# Substitutions in a nanobody against a TetR protein from Eisenbergiella tayi

The target was the transcriptional regulator TetR C-terminal Firmicutes type domain-containing protein from Eisenbergiella tayi.

Target sequence: MFRIYSEHQNGKFYLSPYTDIMIDNDKLLIRQTLFNCIIKINCKPAWAQELLELLYMGVGEQVLLAYFKQNMSAEEAQKTVNNWLRMGVLE

Starting nanobody, numbered sequentially along the chain: QVQLQESGGGLVQAGGSLRLSCTASGRTFSILVMGWFRQAPGKDREFVAAIGRYGIVLDNAGSVKGRFTISRDNAKNTVYLQMNSLKPEDTAVYYCAAITRGNRDPEDDFNYWGQGTQVTVSS

A model of the two together, with the target as the first chain:
């Protein structure tokens, strides 16, 4: 499957089906399997689990940014969402 | 299938404190996130804070940061909003809200709402 839906439209963000996930005690690792890029986030397992549950059902930008803003500025949180979209981790 | 009931609102002088409570009932296992919004007369409803199922706290930045603290009591299915150093501009109706599994709204995350509790901060 080609990655042809990287540009986000109205509504909610979803985790790409082309990702491999690892959660351990101190980090979340996501590998985007089509573009073979890797994201690492230092975090607790509970943060990763909650974020992924929300992304499976679809989550709006406000709530998604609030999750990232726990560990970074509002500007950094927006950049992170944009990077995850660009890298094909979010859809 | 989920009901939310707020309590703890009232009249308080500027600089004072108030603690709001929201108790969930019904299919509480389906709740992923609980939080608080507020709406002052003539203004849009504003996100205040939220807390996830595993206790991950989400806060609004800016005017409420450092003054409002959200917490939860799992045994009582209750979320709290501790509001300190209250200002007249905090006057609003405060709504408890929840995100549940099975939410099908294409735009809104929060799909269950309480009836609201009035908070009035006098000079």

All structures and outcomes described here were predicted by computation, and none was measured in an experiment.

1. Y54A, in the binder's CDR2, gave a predicted gain in affinity. The tyrosine had rested against target A46 and E50. Alanine gave up that packing but kept the backbone hydrogen bond to E50, and binder L32 gained contact with target E53. The ring was apparently dispensable in this setting, and the design became the current lead.

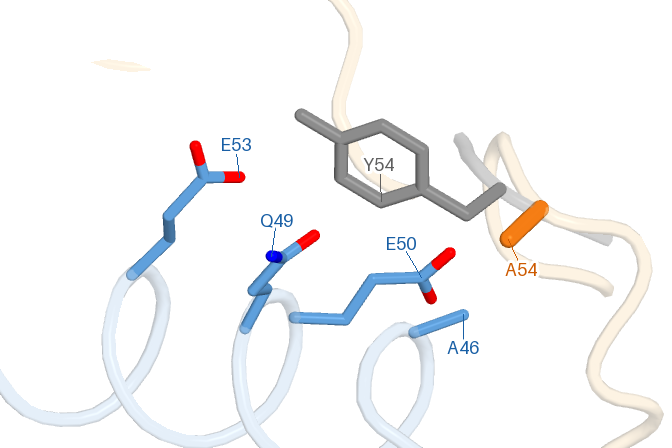
Y54A, with the old side chain in gray, the new one in orange, and target A46, Q49, E50 and E53 in blue. Here and below, any dashes link polar atoms that lie close in one sampled model; the text follows the consensus of the predictions, so the two can differ.

2. N103R, in CDR3, was expected to reduce affinity sharply. The asparagine had lain against target M57, and with arginine the nanobody could not be placed reliably. A long, charged side chain may have been a poor match for the nonpolar methionine.

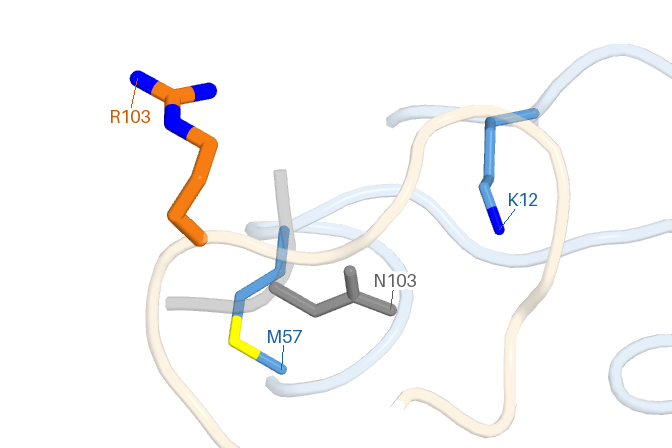
N103R, shown with target K12 and M57.

3. F110L, also in CDR3, produced a large predicted loss. The phenylalanine had only grazed target V63, yet the variant had no dependable binding orientation. So light a contact did not explain the result, although the ring may have supported the loop's shape.

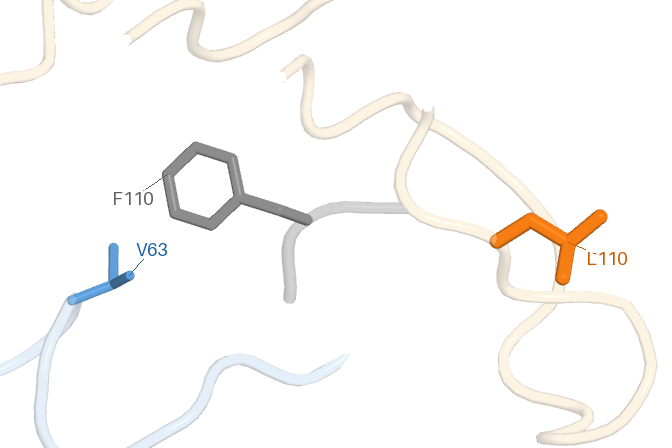
F110L, shown with target V63.

4. With L32H+D105F+D109K, spanning CDR1 and CDR3, the modelled interaction became much weaker, and its geometry was uncertain. In the current lead, binder L32 packed against target E53 and M57, and binder D105 made a backbone hydrogen bond to target K12. Binder D109 formed a salt bridge with K12, touched target V59 and V63, and hydrogen-bonded to the backbone of target G60. Reversing the charge beside K12 was a plausible cause, but the three substitutions were not separated.

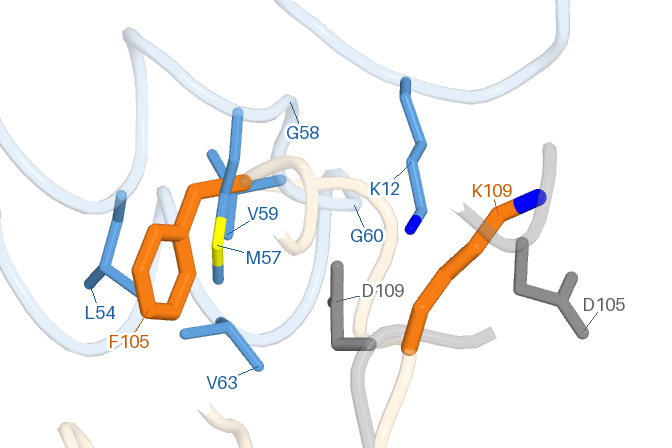
D109K and D105F, with target residues including K12, V59, G60 and V63.

5. I56T, in CDR2, was expected to enhance affinity. The isoleucine had contacted target A46, W47, Y67 and Q70, of which threonine kept Y67 and Q70. Elsewhere, binder A54 reached target A46, binder L58 reached target V63, and binder L32 exchanged target M57 for L54. Threonine is branched like isoleucine but shorter and more polar, which may have let its neighbours settle against the target's helices. The current lead now carried Y54A+I56T.

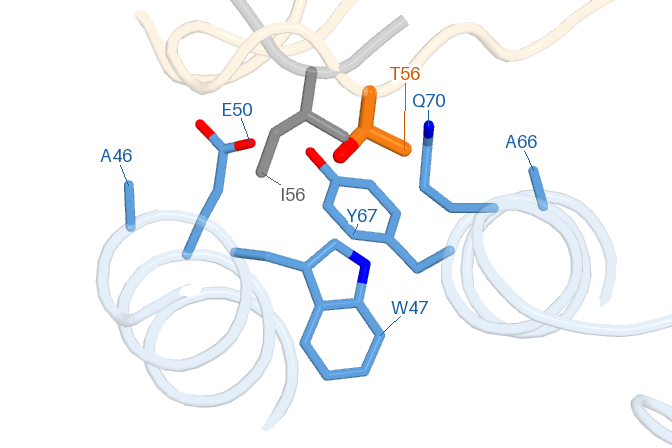
I56T among target A46, W47, E50, A66, Y67 and Q70.

6. For V57S, the next position in CDR2, the predicted effect was strongly negative. The valine had made a backbone hydrogen bond to target Q70, and no convincing complex emerged with serine. Serine offers the same backbone groups, so the contact alone did not account for the loss. Valine's preference for an extended backbone may have held those groups in place.

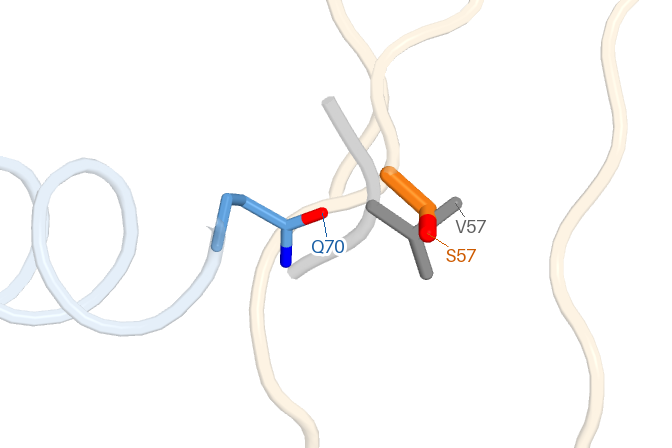
V57S, shown with target Q70.

7. T56A made the modelled interaction far weaker. Alanine still touched target Y67 and Q70, while binder L32 regained target M57 and binder R101 lost its packing against target E53. These modest shifts did not clearly explain so large a loss, but the outcome suggested that threonine's hydroxyl, its branch or both were useful.

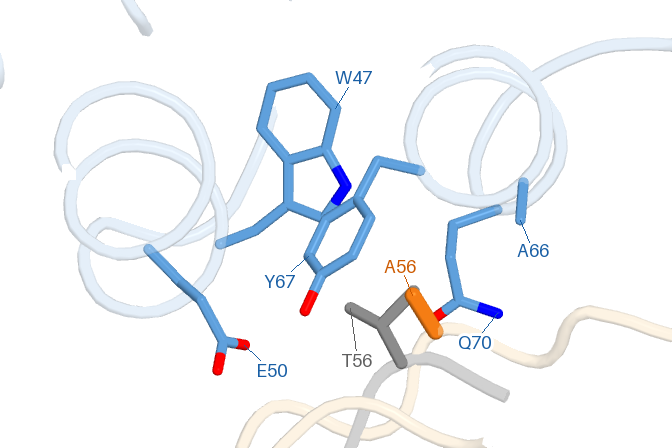
T56A among target W47, E50, A66, Y67 and Q70.

8. F29S+A54Y+D108S, with one substitution in each CDR, brought a large predicted gain. Binder position 29 had no stable target contact before or after, and S108 kept the backbone hydrogen bond that D108 had made to target K12. Where binder A54 had touched only target A46, the restored tyrosine packed against A46, Q49 and E50, with a backbone hydrogen bond to E50 and a hydrogen bond to target E53. Binder L32 gained target M57, binder V33 gained target L54, and a backbone hydrogen bond to E50 passed from binder R53 to G55. Binder L58 and R101 lost packing against target V63 and E53, respectively. Tyrosine may have fitted better alongside T56 than alongside the original isoleucine, though no single substitution could be credited. All three were carried forward with T56 in the current lead.

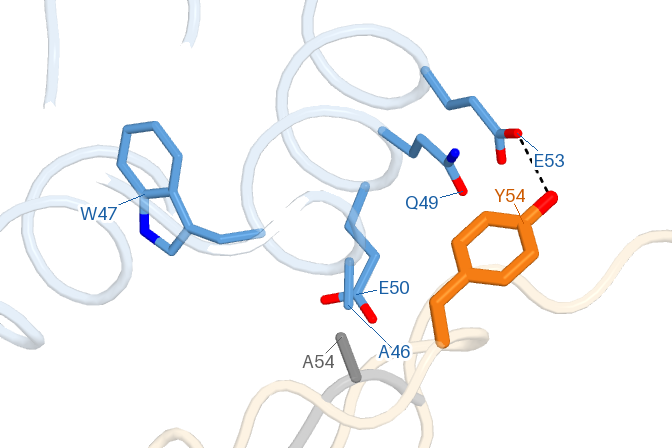
A54Y among target A46, W47, Q49, E50 and E53.

9. T56S was expected to reduce affinity greatly. In the current lead, T56 hydrogen-bonded to the backbone of target W47, bonded to target E50 through both backbone and side chain, and leaned on target Y67. Serine kept the E50 and Y67 contacts but lost the bond to W47, and binder L58 parted from target Q70. A hydroxyl alone seemed insufficient, perhaps because threonine's methyl group helped to orient it.

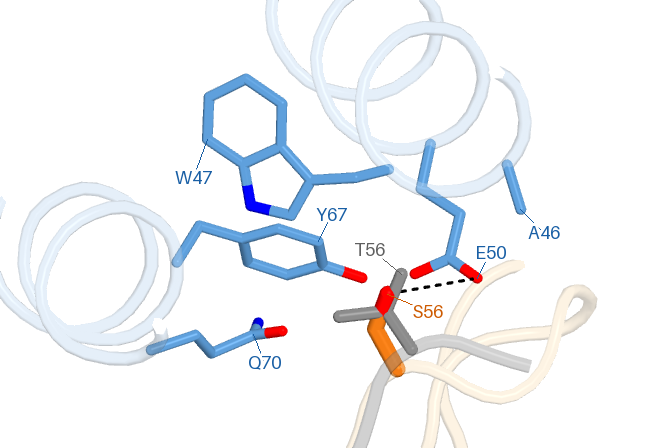
T56S among target A46, W47, E50, Y67 and Q70.

10. I99V, in CDR3, led to a large predicted loss. The isoleucine had sat against target V63, and with valine the nanobody's position was unresolved. Valine is only one carbon smaller, so this hydrophobic contact may have depended on isoleucine's full reach.

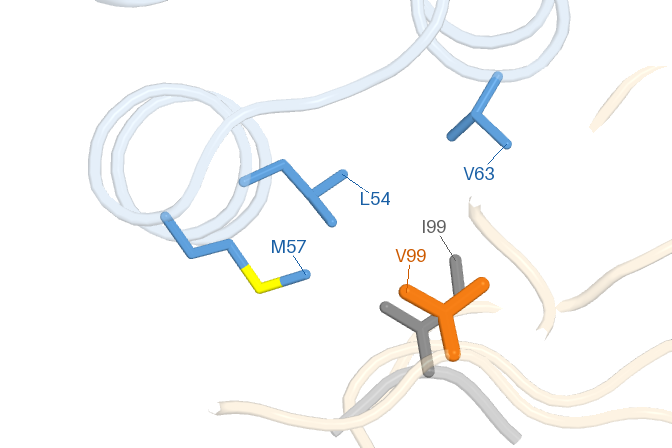
I99V, shown with target L54, M57 and V63.

11. L58Y+S108N+D109L had a strongly negative predicted effect and left no trustworthy arrangement of the two proteins. Binder L58 had packed against target A66, Y67 and Q70, while binder S108 and D109 had held target K12. Leucine at 109 could form neither the salt bridge nor a side-chain hydrogen bond to target G60, and tyrosine at 58 may have been too bulky. The share of each substitution remained unknown.

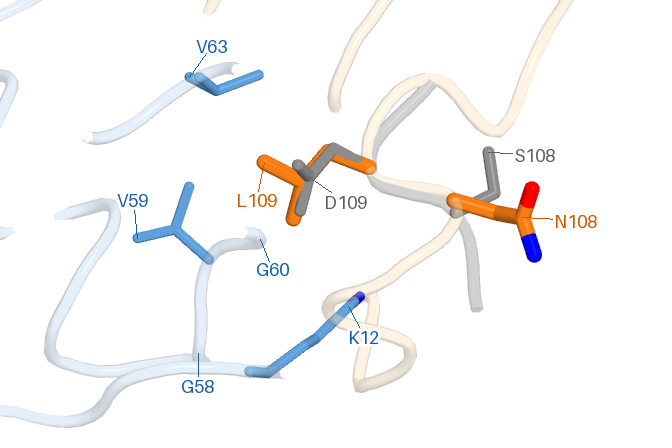
D109L and S108N, with target K12, G58, V59, G60 and V63.

12. After R53F, in CDR2, the modelled interaction was much weaker. The arginine had only brushed target E50 and E53, and phenylalanine stayed in marginal contact with E50. The larger changes were in CDR1, where binder L32 lost target L54 and M57, and binder V33 lost L54. A positive charge near the two glutamates may have helped to seat the neighbouring loop even without close contact.

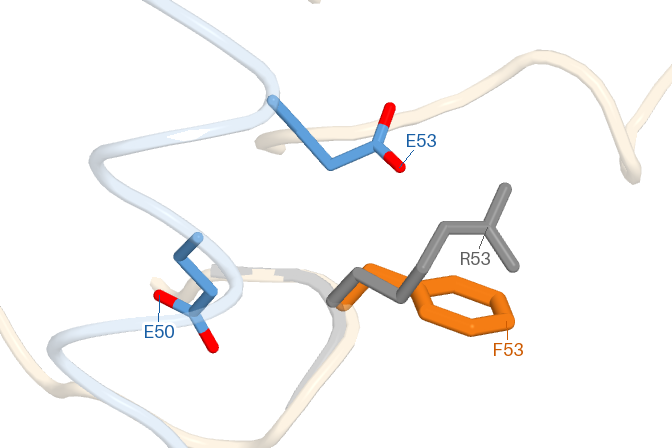
R53F, shown with target E50 and E53.

13. L32A+Y54D+T100R caused a steep predicted loss, with no well-defined complex. Binder L32 had covered target E53, L54 and M57, binder Y54 had covered target A46, Q49 and E50, and binder T100 had lightly touched M57. The design shortened two packing side chains, put a negative charge near target E50 and E53, and brought an arginine toward the methionine. Any of these could have contributed.

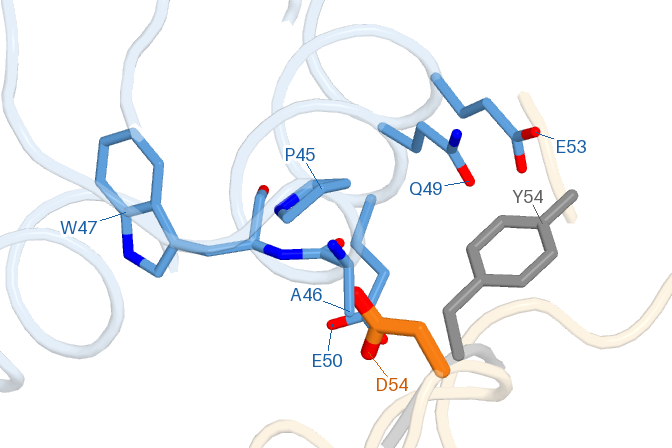
Y54D among target P45, A46, W47, Q49, E50 and E53.

14. V33A, in CDR1, was expected to reduce affinity substantially. The valine had made a hydrophobic contact with target L54, and the alanine variant could not be positioned with any certainty. Removing two methyl groups probably left a gap at this nonpolar patch.

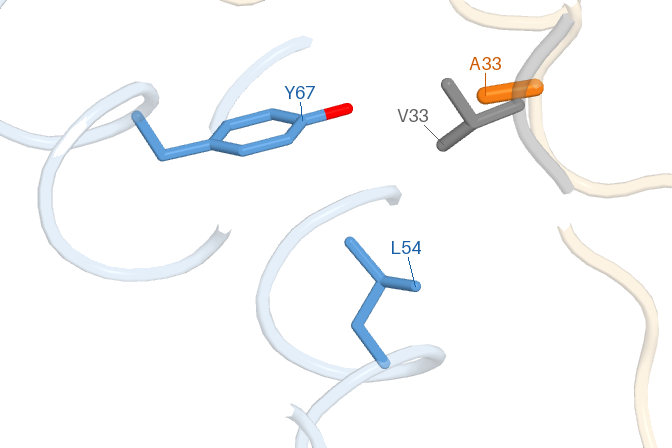
V33A, shown with target L54 and Y67.

15. For L32F, also in CDR1, the predicted effect was strongly negative. Leucine had spanned target E53, L54 and M57, whereas phenylalanine met only M57. Binder T56 also lost its hydrogen bond to the backbone of target W47. The larger, flat ring seemed to fit this surface less well than a branched aliphatic chain.

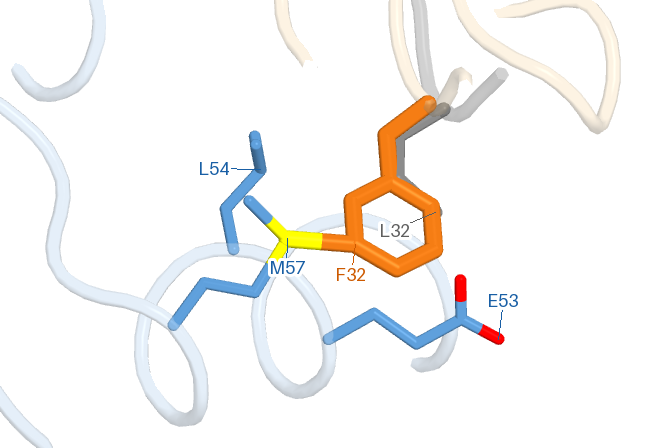
L32F, shown with target E53, L54 and M57.

16. T56I+S108G+F110I weakened the modelled interaction greatly and left the binding mode unclear. Isoleucine at 56 lacked the hydroxyl that had bonded to target W47 and E50. Glycine at 108 may have loosened the backbone that held target K12, and F110I removed the ring near target V63. The loss was consistent with the earlier single substitutions at 56 and 110, but could not be assigned to one position.

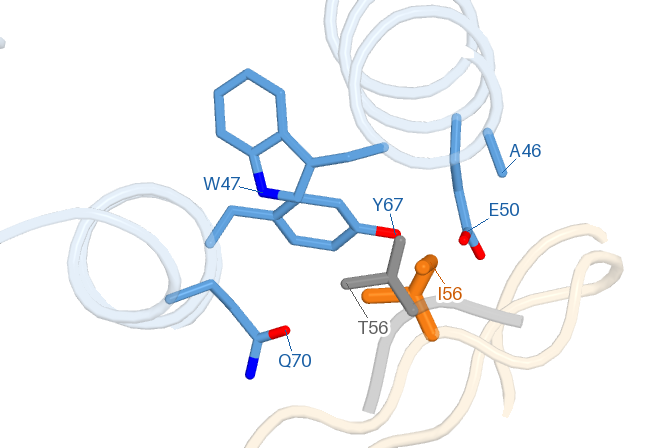
T56I among target A46, W47, E50, Y67 and Q70.

Design 8 was the best overall, with a large predicted gain over the starting nanobody and a confidently modelled interface. Because position 54 had returned to tyrosine, its net substitutions were F29S+I56T+D108S.

Final sequence: QVQLQESGGGLVQAGGSLRLSCTASGRTSSILVMGWFRQAPGKDREFVAAIGRYGTVLDNAGSVKGRFTISRDNAKNTVYLQMNSLKPEDTAVYYCAAITRGNRDPESDFNYWGQGTQVTVSS

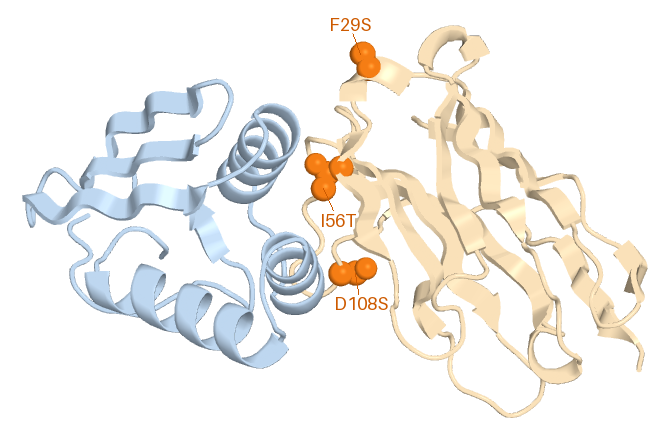
The whole final complex, with the target in pale blue, the binder in pale orange and the side chains changed by F29S+I56T+D108S as orange spheres.

The predictions favored a binder that combined closely fitted packing on the target's helices with polar contacts to its loops. In CDR2, position 56 did best with threonine, whose branch and hydroxyl appeared to suit target W47, E50 and Y67. Binder Y54 covered target A46, Q49 and E50 in the best design, although alanine was preferred there when position 56 was isoleucine. Binder V57 and L58 met the helix around target Y67 and Q70.

Medium-sized aliphatic side chains were favored at binder L32, V33 and I99, facing target L54, M57 and V63. Complementary charges completed the interface: binder R101 paired with target E53, binder R53 lay near target E50 and E53, and binder D109 paired with target K12, supported by backbone hydrogen bonds from binder positions 105 and 108.

The predictions disfavored trimming binder V33, T56, V57 or I99, placing phenylalanine at 32 or 53, placing arginine at 103, and removing the ring at 110. Replacing D109 also looked risky, though it was tried only in combinations. Even residues with little direct target contact, such as R53 and F110, were best left in place.